Interviewer: A glutamate on a strand of SecB, the bacterial protein-export chaperone, faces three arginines of our 74-residue minibinder.

The target is: MTDQTANGAEAVDTAATEQQFVIQKIYLKDVSFESPQTPDIFVSDEWSPEINVQVANNARPLGEGVYETALTITATASQKDETIYLAEVQYAGIFTIVGFDDASVQQVLGAYCPNIIQPYIRETISDLVMKGGFPQLVLQPINFDQLFAQHAQEQAEASVSRPQ

The starting binder is: RRRRRLERRRRELEENRRQAEEAAEAGNAPMVELYLYLYMQVAEMLDDDDDDDDYDYYADAEVVAAEILIRLYQ

This is the structural model for those sequences.
Amino acid sequence: MTDQTANGAEAVDTAATEQQFVIQKIYLKDVSFESPQTPDIFVSDEWSPEINVQVANNARPLGEGVYETALTITATASQKDETIYLAEVQYAGIFTIVGFDDASVQQVLGAYCPNIIQPYIRETISDLVMKGGFPQLVLQPINFDQLFAQHAQEQAEASVSRPQ
Amino acid sequence: RRRRRLERRRRELEENRRQAEEAAEAGNAPMVELYLYLYMQVAEMLDDDDDDDDYDYYADAEVVAAEILIRLYQ
Repeated sequence: MTDQTANGAEAVDTAATEQQFVIQKIYLKDVSFESPQTPDIFVSDEWSPEINVQVANNARPLGEGVYETALTITATASQKDETIYLAEVQYAGIFTIVGFDDASVQQVLGAYCPNIIQPYIRETISDLVMKGGFPQLVLQPINFDQLFAQHAQEQAEASVSRPQ
Repeated sequence: RRRRRLERRRRELEENRRQAEEAAEAGNAPMVELYLYLYMQVAEMLDDDDDDDDYDYYADAEVVAAEILIRLYQ
């Protein structure tokens, strides 16, 4: 038995083990709920709002492969061009992402981490709307892999396009 | 409350730009693409929420993004 197998196995095992993805914490970072038409909206016979959902995420390096990923979702219900309610939630996670190449870190931060956070923020939005006295709102899942891929495609098209 | 949300989003916009510039100086194309993606998302949210019609966050962000990409690829 050669030392190469033991050293190679240890080096390979150490390199494979040195790839780490760890969820260190998941937490509510910010919450806002407004319903400017209450109580009158509750006695109105009209309820056919349009729901607009906006999403943004953020990734802040904290050093040594540790990042905060924050996901912000804003749900706005409007009727007759007037806001019925606005619910905005920012949820975040702290993740250790070590031993990955830059392309992998890009995918982890751009899609994987937001996908992990998403159920928490969607449930919180639904809970806020219900506590506001309005019919249940269930947000559709967001495909962050597609969003990131769509941005890369749009960026490639813009780089070959003529300005405005 | 709206004011606090706008201040937070402006801060996030500046942070994403800074991270993209640092990644570009390091020649780290994947991280430049990530932070520009995040940058454009926040700019879009700012345009929808900000009542200041004189400032187009998304249009300004597109110019900044193009400049950062030029520096990355030289």

Designer: That is SecB's Glu88. Every structure and binding effect we discuss is computed, not measured.

Interviewer: How is binding affected by Arg9Glu/Tyr35Leu/Leu38Val/Leu69Gln in the binder?

Designer: Very negatively, the predictions say, with no reliable placement on SecB. Arg9 originally pairs with SecB's Glu88, so a glutamate may be repelled, while Tyr35 and Leu38 both cover SecB's Ala59. No single replacement can be blamed.

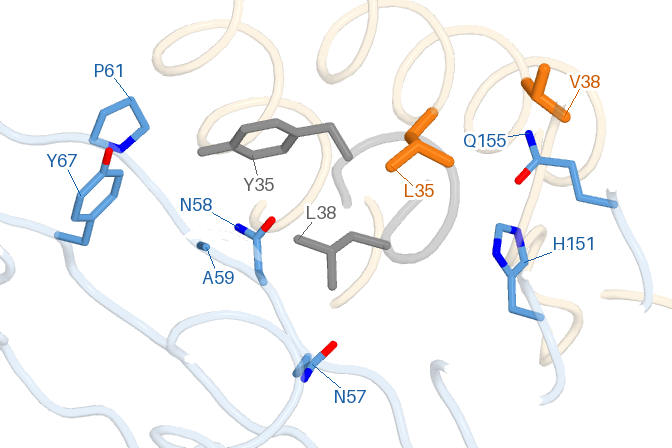
Leu38Val and Tyr35Leu overlaid on the starting pose near SecB's Asn57, Asn58 and Ala59, with old side chains gray, new ones orange and target residues blue. Each close-up shows one of several predicted models, with close polar atoms joined by dashes; a bond that most other predictions lack is treated as absent in the text.

Interviewer: Weaker or stronger with Arg9Tyr/Leu69Phe?

Designer: Neither, as modelled, so the start remains the current lead. Tyr9 gives up arginine's salt bridge to SecB's Glu88 and hydrogen bond to its Thr74, suggesting these are dispensable. Position 69 still only grazes the target.

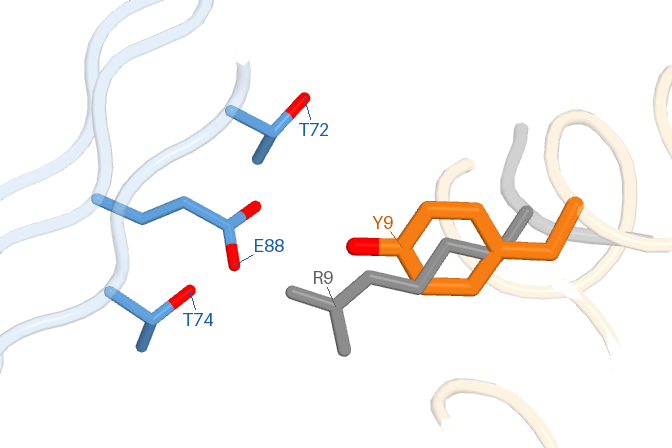
Arg9Tyr beside SecB's Thr72, Thr74 and Glu88.

Interviewer: True or false: Arg5Ile/Leu36Glu weakens binding.

Designer: True, predicted binding falls sharply. Ile5 still touches SecB's Glu88 but loses the salt bridge, along with contact to its Leu86. Position 36 hardly meets the target either way, though a charge there might unsettle the binder itself.

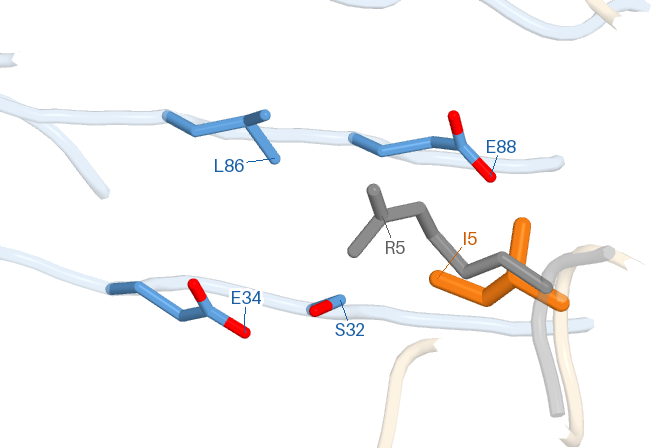
Arg5Ile near SecB's Leu86 and Glu88.

Interviewer: Does the Arg4Lys/Arg8Tyr/Met31Tyr/Met45Ile variant retain less affinity than the current lead?

Designer: Yes, far less is predicted, and no convincing complex forms. In the lead, Arg4 and Arg8 pair with SecB's Asp30, Met31 meets its Val105, and Met45 lies across its strands. Any of these could be disrupted.

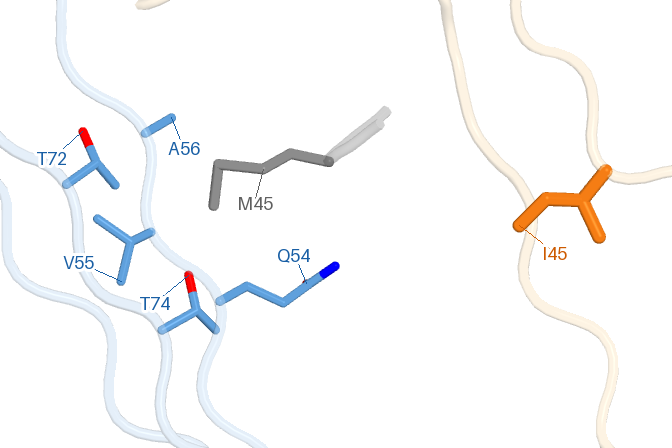
Met45Ile overlaid on the starting pose by SecB's Gln54, Val55, Ala56 and Thr72.

Interviewer: Verdict on Gln19Phe/Leu38Gln?

Designer: Beneficial in the predictions, and it becomes the current lead. Leu38 simply rests on a SecB strand, whereas Gln38 hydrogen-bonds to that strand's Asn58 and Ala59 backbone. Phe19 extends packing from SecB's Pro61 to Arg60. An amide plausibly suits exposed backbone, but either replacement could be responsible.

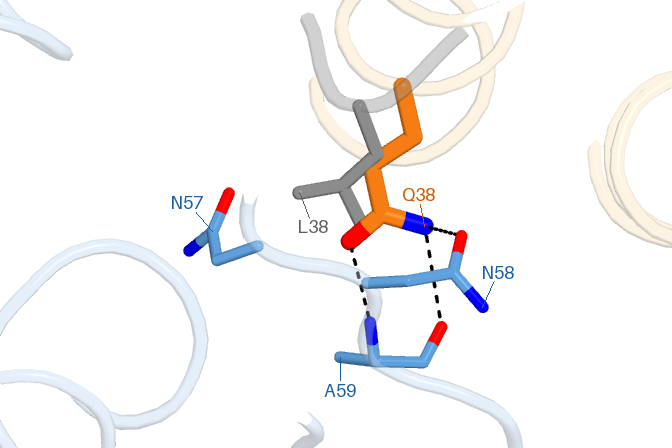
Leu38Gln against SecB's Asn57, Asn58 and Ala59.

Interviewer: Does Arg1Gly/Phe19Leu/Glu33Asp/Glu44Lys reduce affinity?

Designer: No, it raises predicted affinity, and all four join the current lead. Leu19 keeps the same packing partners, Asp33 loses a hydrogen bond to SecB's Gln106, and Gly1 and Lys44 only brush the target. The binder's Arg5 gains packing and a salt bridge to SecB's Glu34, which may help; the replacements' own contacts don't explain the gain.

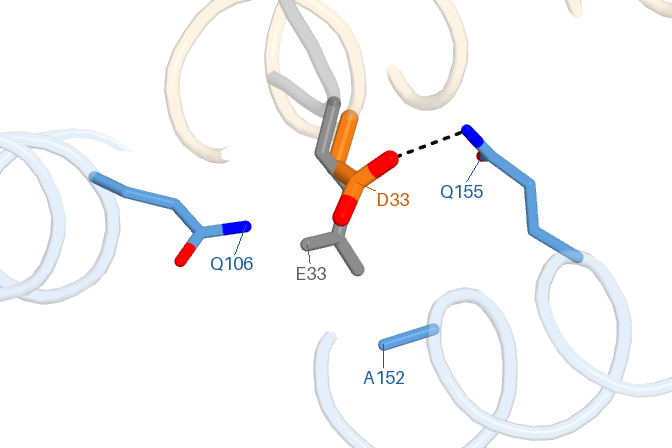
Glu33Asp near SecB's Gln106 and Gln155.

Interviewer: What does Leu13Ala/Ala66Glu do to binding?

Designer: Little, by computation, so it isn't kept. Position 13 stays off the interface, and Glu66 trades packing against SecB's Arg162 for a salt bridge with it. Exposed ion pairs often gain little because water competes.

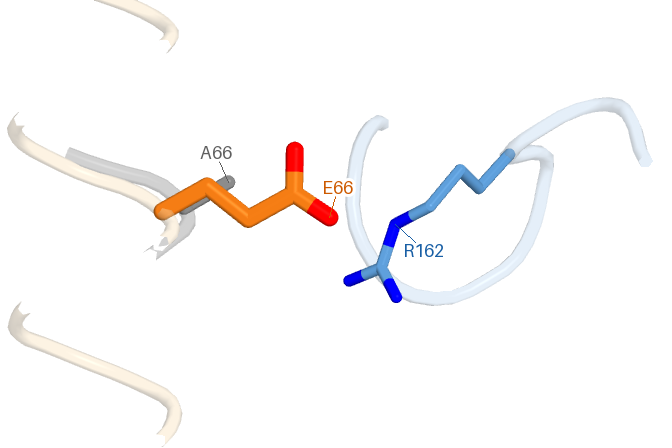
Ala66Glu beside SecB's Arg162.

Interviewer: Is the binder weaker or stronger with Met40Arg/Asp48Ser?

Designer: Neither is predicted, and the lead stands. Arg40 newly reaches SecB's His151 and Gln155, while Ser48 loses a hydrogen bond to its Gln54. The effects may cancel, or both may be small.

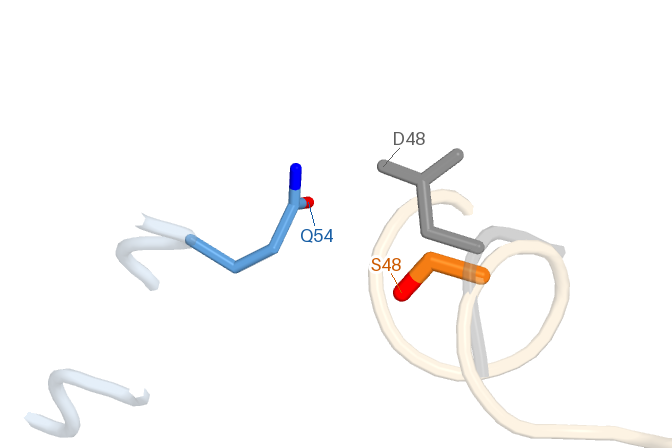
Asp48Ser beside SecB's Gln54.

Interviewer: True or false: Glu12Arg/Met31Tyr makes a weaker binder.

Designer: True, much weaker as modelled. Yet Arg12 adds a hydrogen bond to SecB's Thr72, and Tyr31 adds one to its Tyr67. The binder's Asn28 loses packing against SecB's Asp102, but the contacts hardly account for such a drop.

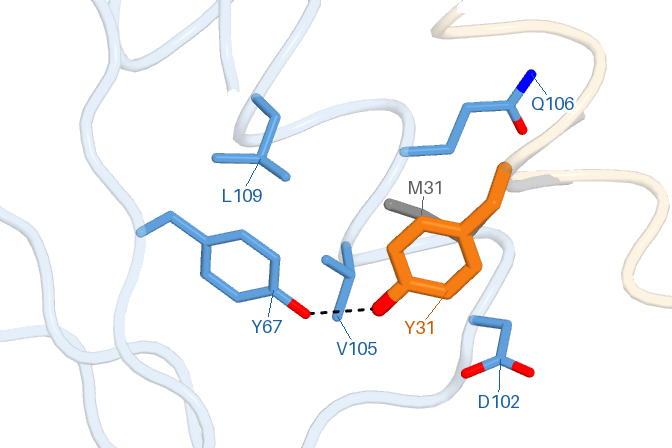
Met31Tyr among SecB's Tyr67, Asp102 and Val105.

Interviewer: Does Arg8Asn/Arg9Gln/Glu15Arg/Leu69Phe hold less affinity than the current lead?

Designer: Yes, computed affinity is far lower. Positions 8 and 9 let go of the acidic patch formed by SecB's Asp30 and Glu88. Glu15's salt bridge with SecB's Arg60 becomes a meeting of two positive charges. Poorer charge matching probably outweighs Phe69's added packing.

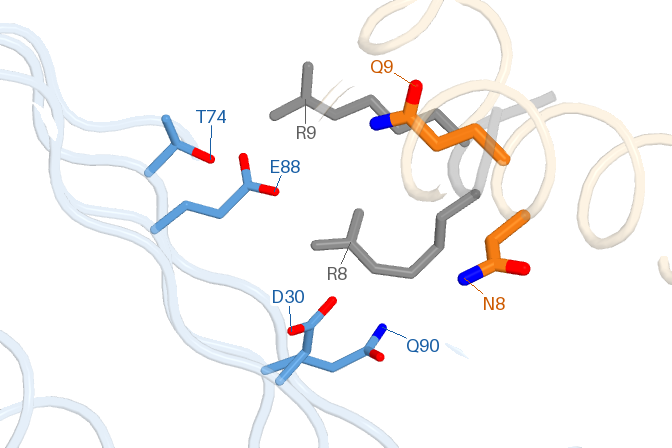
Arg8Asn and Arg9Gln near SecB's Asp30, Thr74 and Glu88.

Interviewer: Your verdict on Arg9Lys/Pro30Arg/Leu34Ile/Tyr37Phe?

Designer: Detrimental, as predicted. Lys9, Arg30 and Phe37 preserve most of the old contacts, but Ile34 leaves SecB's Leu109 and Phe148 for its Gln106. The binder's Asn28 and Met31 also lose their hold, so this end may seat less well.

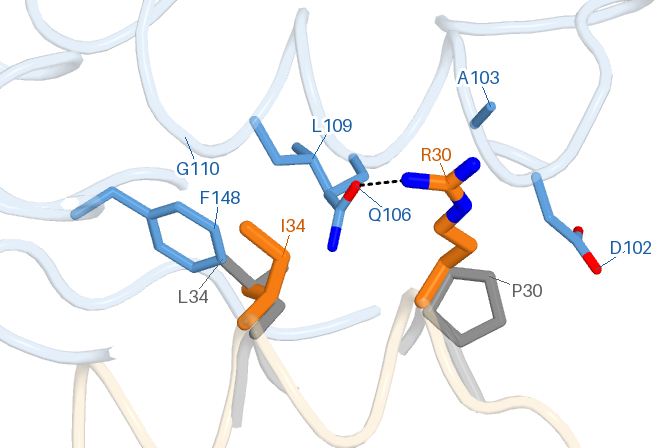
Pro30Arg and Leu34Ile near SecB's Asp102, Gln106, Leu109 and Phe148.

Interviewer: Does Arg8Thr/Leu19Met/Leu34Tyr/Leu69Thr lower affinity?

Designer: Yes, a steep drop is expected. Thr8 loses both salt bridges, Met19 loses SecB's Arg60, and Tyr34 keeps its Leu109 but not its Phe148. The tyrosine reaches the strand where the binder's Gln38 normally sits, perhaps explaining why Gln38 loses contacts there.

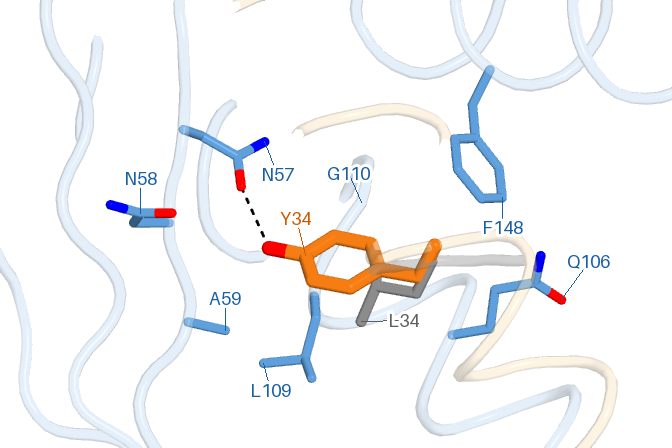
Leu34Tyr among SecB's Asn57, Ala59, Leu109 and Phe148.

Interviewer: How does binding respond to Arg2Tyr/Glu12Gly/Leu34Ala/Met45Leu?

Designer: Very badly, in the model. Gly12 loses SecB's Asn58 and Gln90, Ala34 falls short of its Leu109 and Phe148, and Leu45 merely skims the strands that methionine covers. Shorter side chains seem to thin the interface in three places.

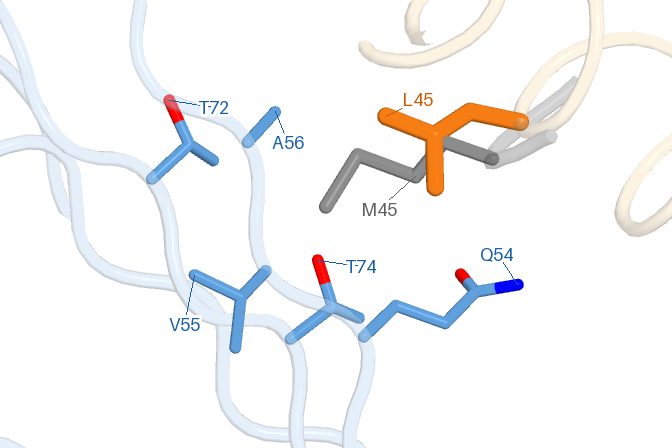
Met45Leu over SecB's Gln54, Val55, Ala56 and Thr72.

Interviewer: Leu36Phe/Gln38Glu: weaker or stronger?

Designer: Predicted weaker, though the contacts say little about why. Phe36 remains peripheral and Glu38 keeps glutamine's contacts, while the binder's Leu19 slips off SecB's Arg60. Partly burying a charge against the strand may be costly.

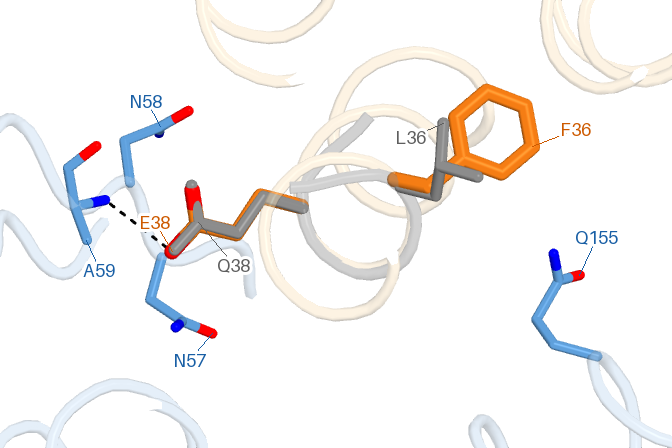
Gln38Glu and Leu36Phe with SecB's Asn57, Asn58, Ala59 and Gln155.

Interviewer: True or false: Pro30Tyr/Leu34Ile loosens binding.

Designer: True, modelled binding weakens. Tyr30 keeps proline's partners, while Ile34 holds SecB's Phe148 but again misses its Leu109. That suggests leucine's shape matters, although both isoleucine variants also replace Pro30.

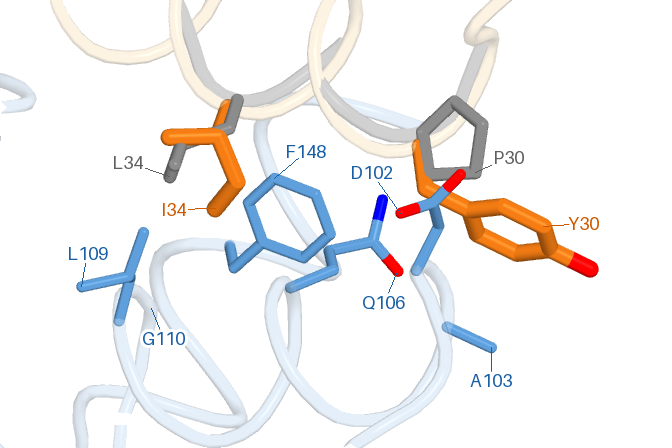
Pro30Tyr and Leu34Ile beside SecB's Gln106, Leu109 and Phe148.

Interviewer: Does Glu12Trp/Leu19Phe retain less affinity than the current lead?

Designer: Yes, less by prediction. Trp12 swaps a hydrogen bond to SecB's Gln90 for packing, and the binder's Arg5 and Met45 lose contacts, perhaps shifted by its bulk. Phe19 keeps leucine's partners but cannot be cleared of blame.

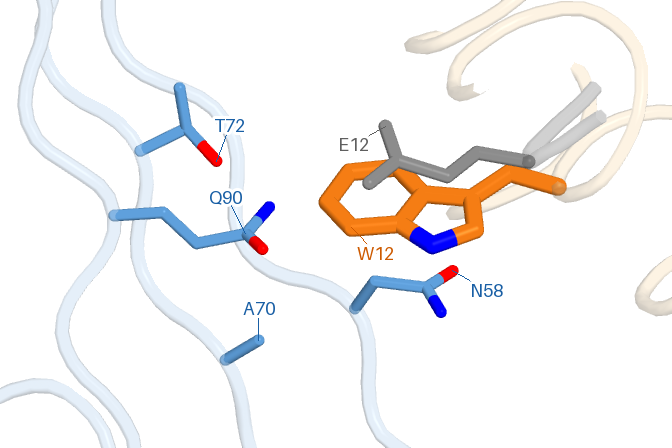
Glu12Trp near SecB's Asn58, Ala70 and Gln90.

Interviewer: What is the verdict on Asn28Gln/Leu34Glu?

Designer: Strongly detrimental in the predictions, with no dependable bound arrangement. Glu34 would press a charge against SecB's hydrophobic Leu109 and Phe148, a likely penalty. Lengthening Asn28 could also disturb its hydrogen bond to SecB's Asp102.

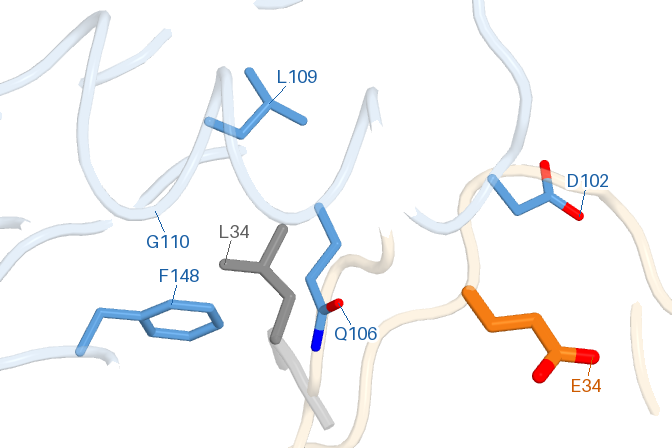
Leu34Glu overlaid on the lead's pose near SecB's Leu109 and Phe148.

Interviewer: Does Glu15Lys/Tyr35Met/Gln38Val/Gln41Arg reduce affinity?

Designer: Yes, greatly, as computed, and the binder's placement becomes uncertain. In the lead, Gln38 and Gln41 hydrogen-bond to SecB's backbone, and Glu15 pairs with its Arg60. Valine's side chain cannot hydrogen-bond and lysine reverses the charge, so several causes are plausible.

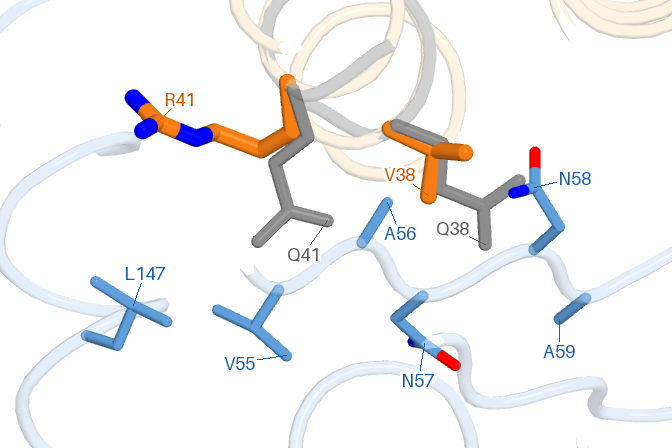
Gln41Arg and Gln38Val overlaid on the lead's pose along SecB's Val55 to Ala59.

Interviewer: Which design comes out best?

Designer: The one carrying Arg1Gly/Gln19Leu/Glu33Asp/Leu38Gln/Glu44Lys, predicted to bind far better than the start.

Its sequence is: GRRRRLERRRRELEENRRLAEEAAEAGNAPMVDLYLYQYMQVAKMLDDDDDDDDYDYYADAEVVAAEILIRLYQ

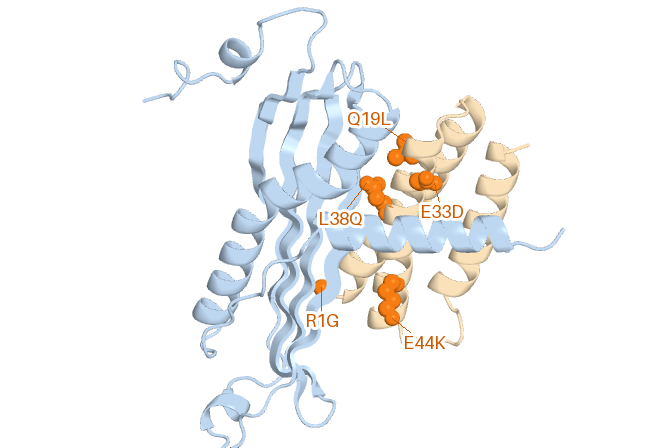
The final complex, with SecB pale blue, the binder pale orange and side chains that differ from the start as orange spheres.

Interviewer: So what does SecB want from a binder?

Designer: On the binder's first helix, the predictions favor arginines at 5 and 8 facing SecB's acidic Asp30, Glu34 and Glu88, glutamates at 12 and 15 for its Gln90 and Arg60, and leucine at 19 against its Arg60 and Pro61. On the second helix, they favor Pro30 and Met31 against a target helix, Leu34 against SecB's Leu109 and Phe148, glutamines at 38 and 41 bonding to strand backbone, and a long, flexible Met45. Binder positions 9, 48 and 66 appear more forgiving.

Since replacements always come in groups, these preferences are inferences. The predictions argue against stripping Arg5 or Arg8, putting positive charge opposite SecB's Arg60, shortening Met45, using valine or glutamate at 38, or changing Leu34's size, branching or charge.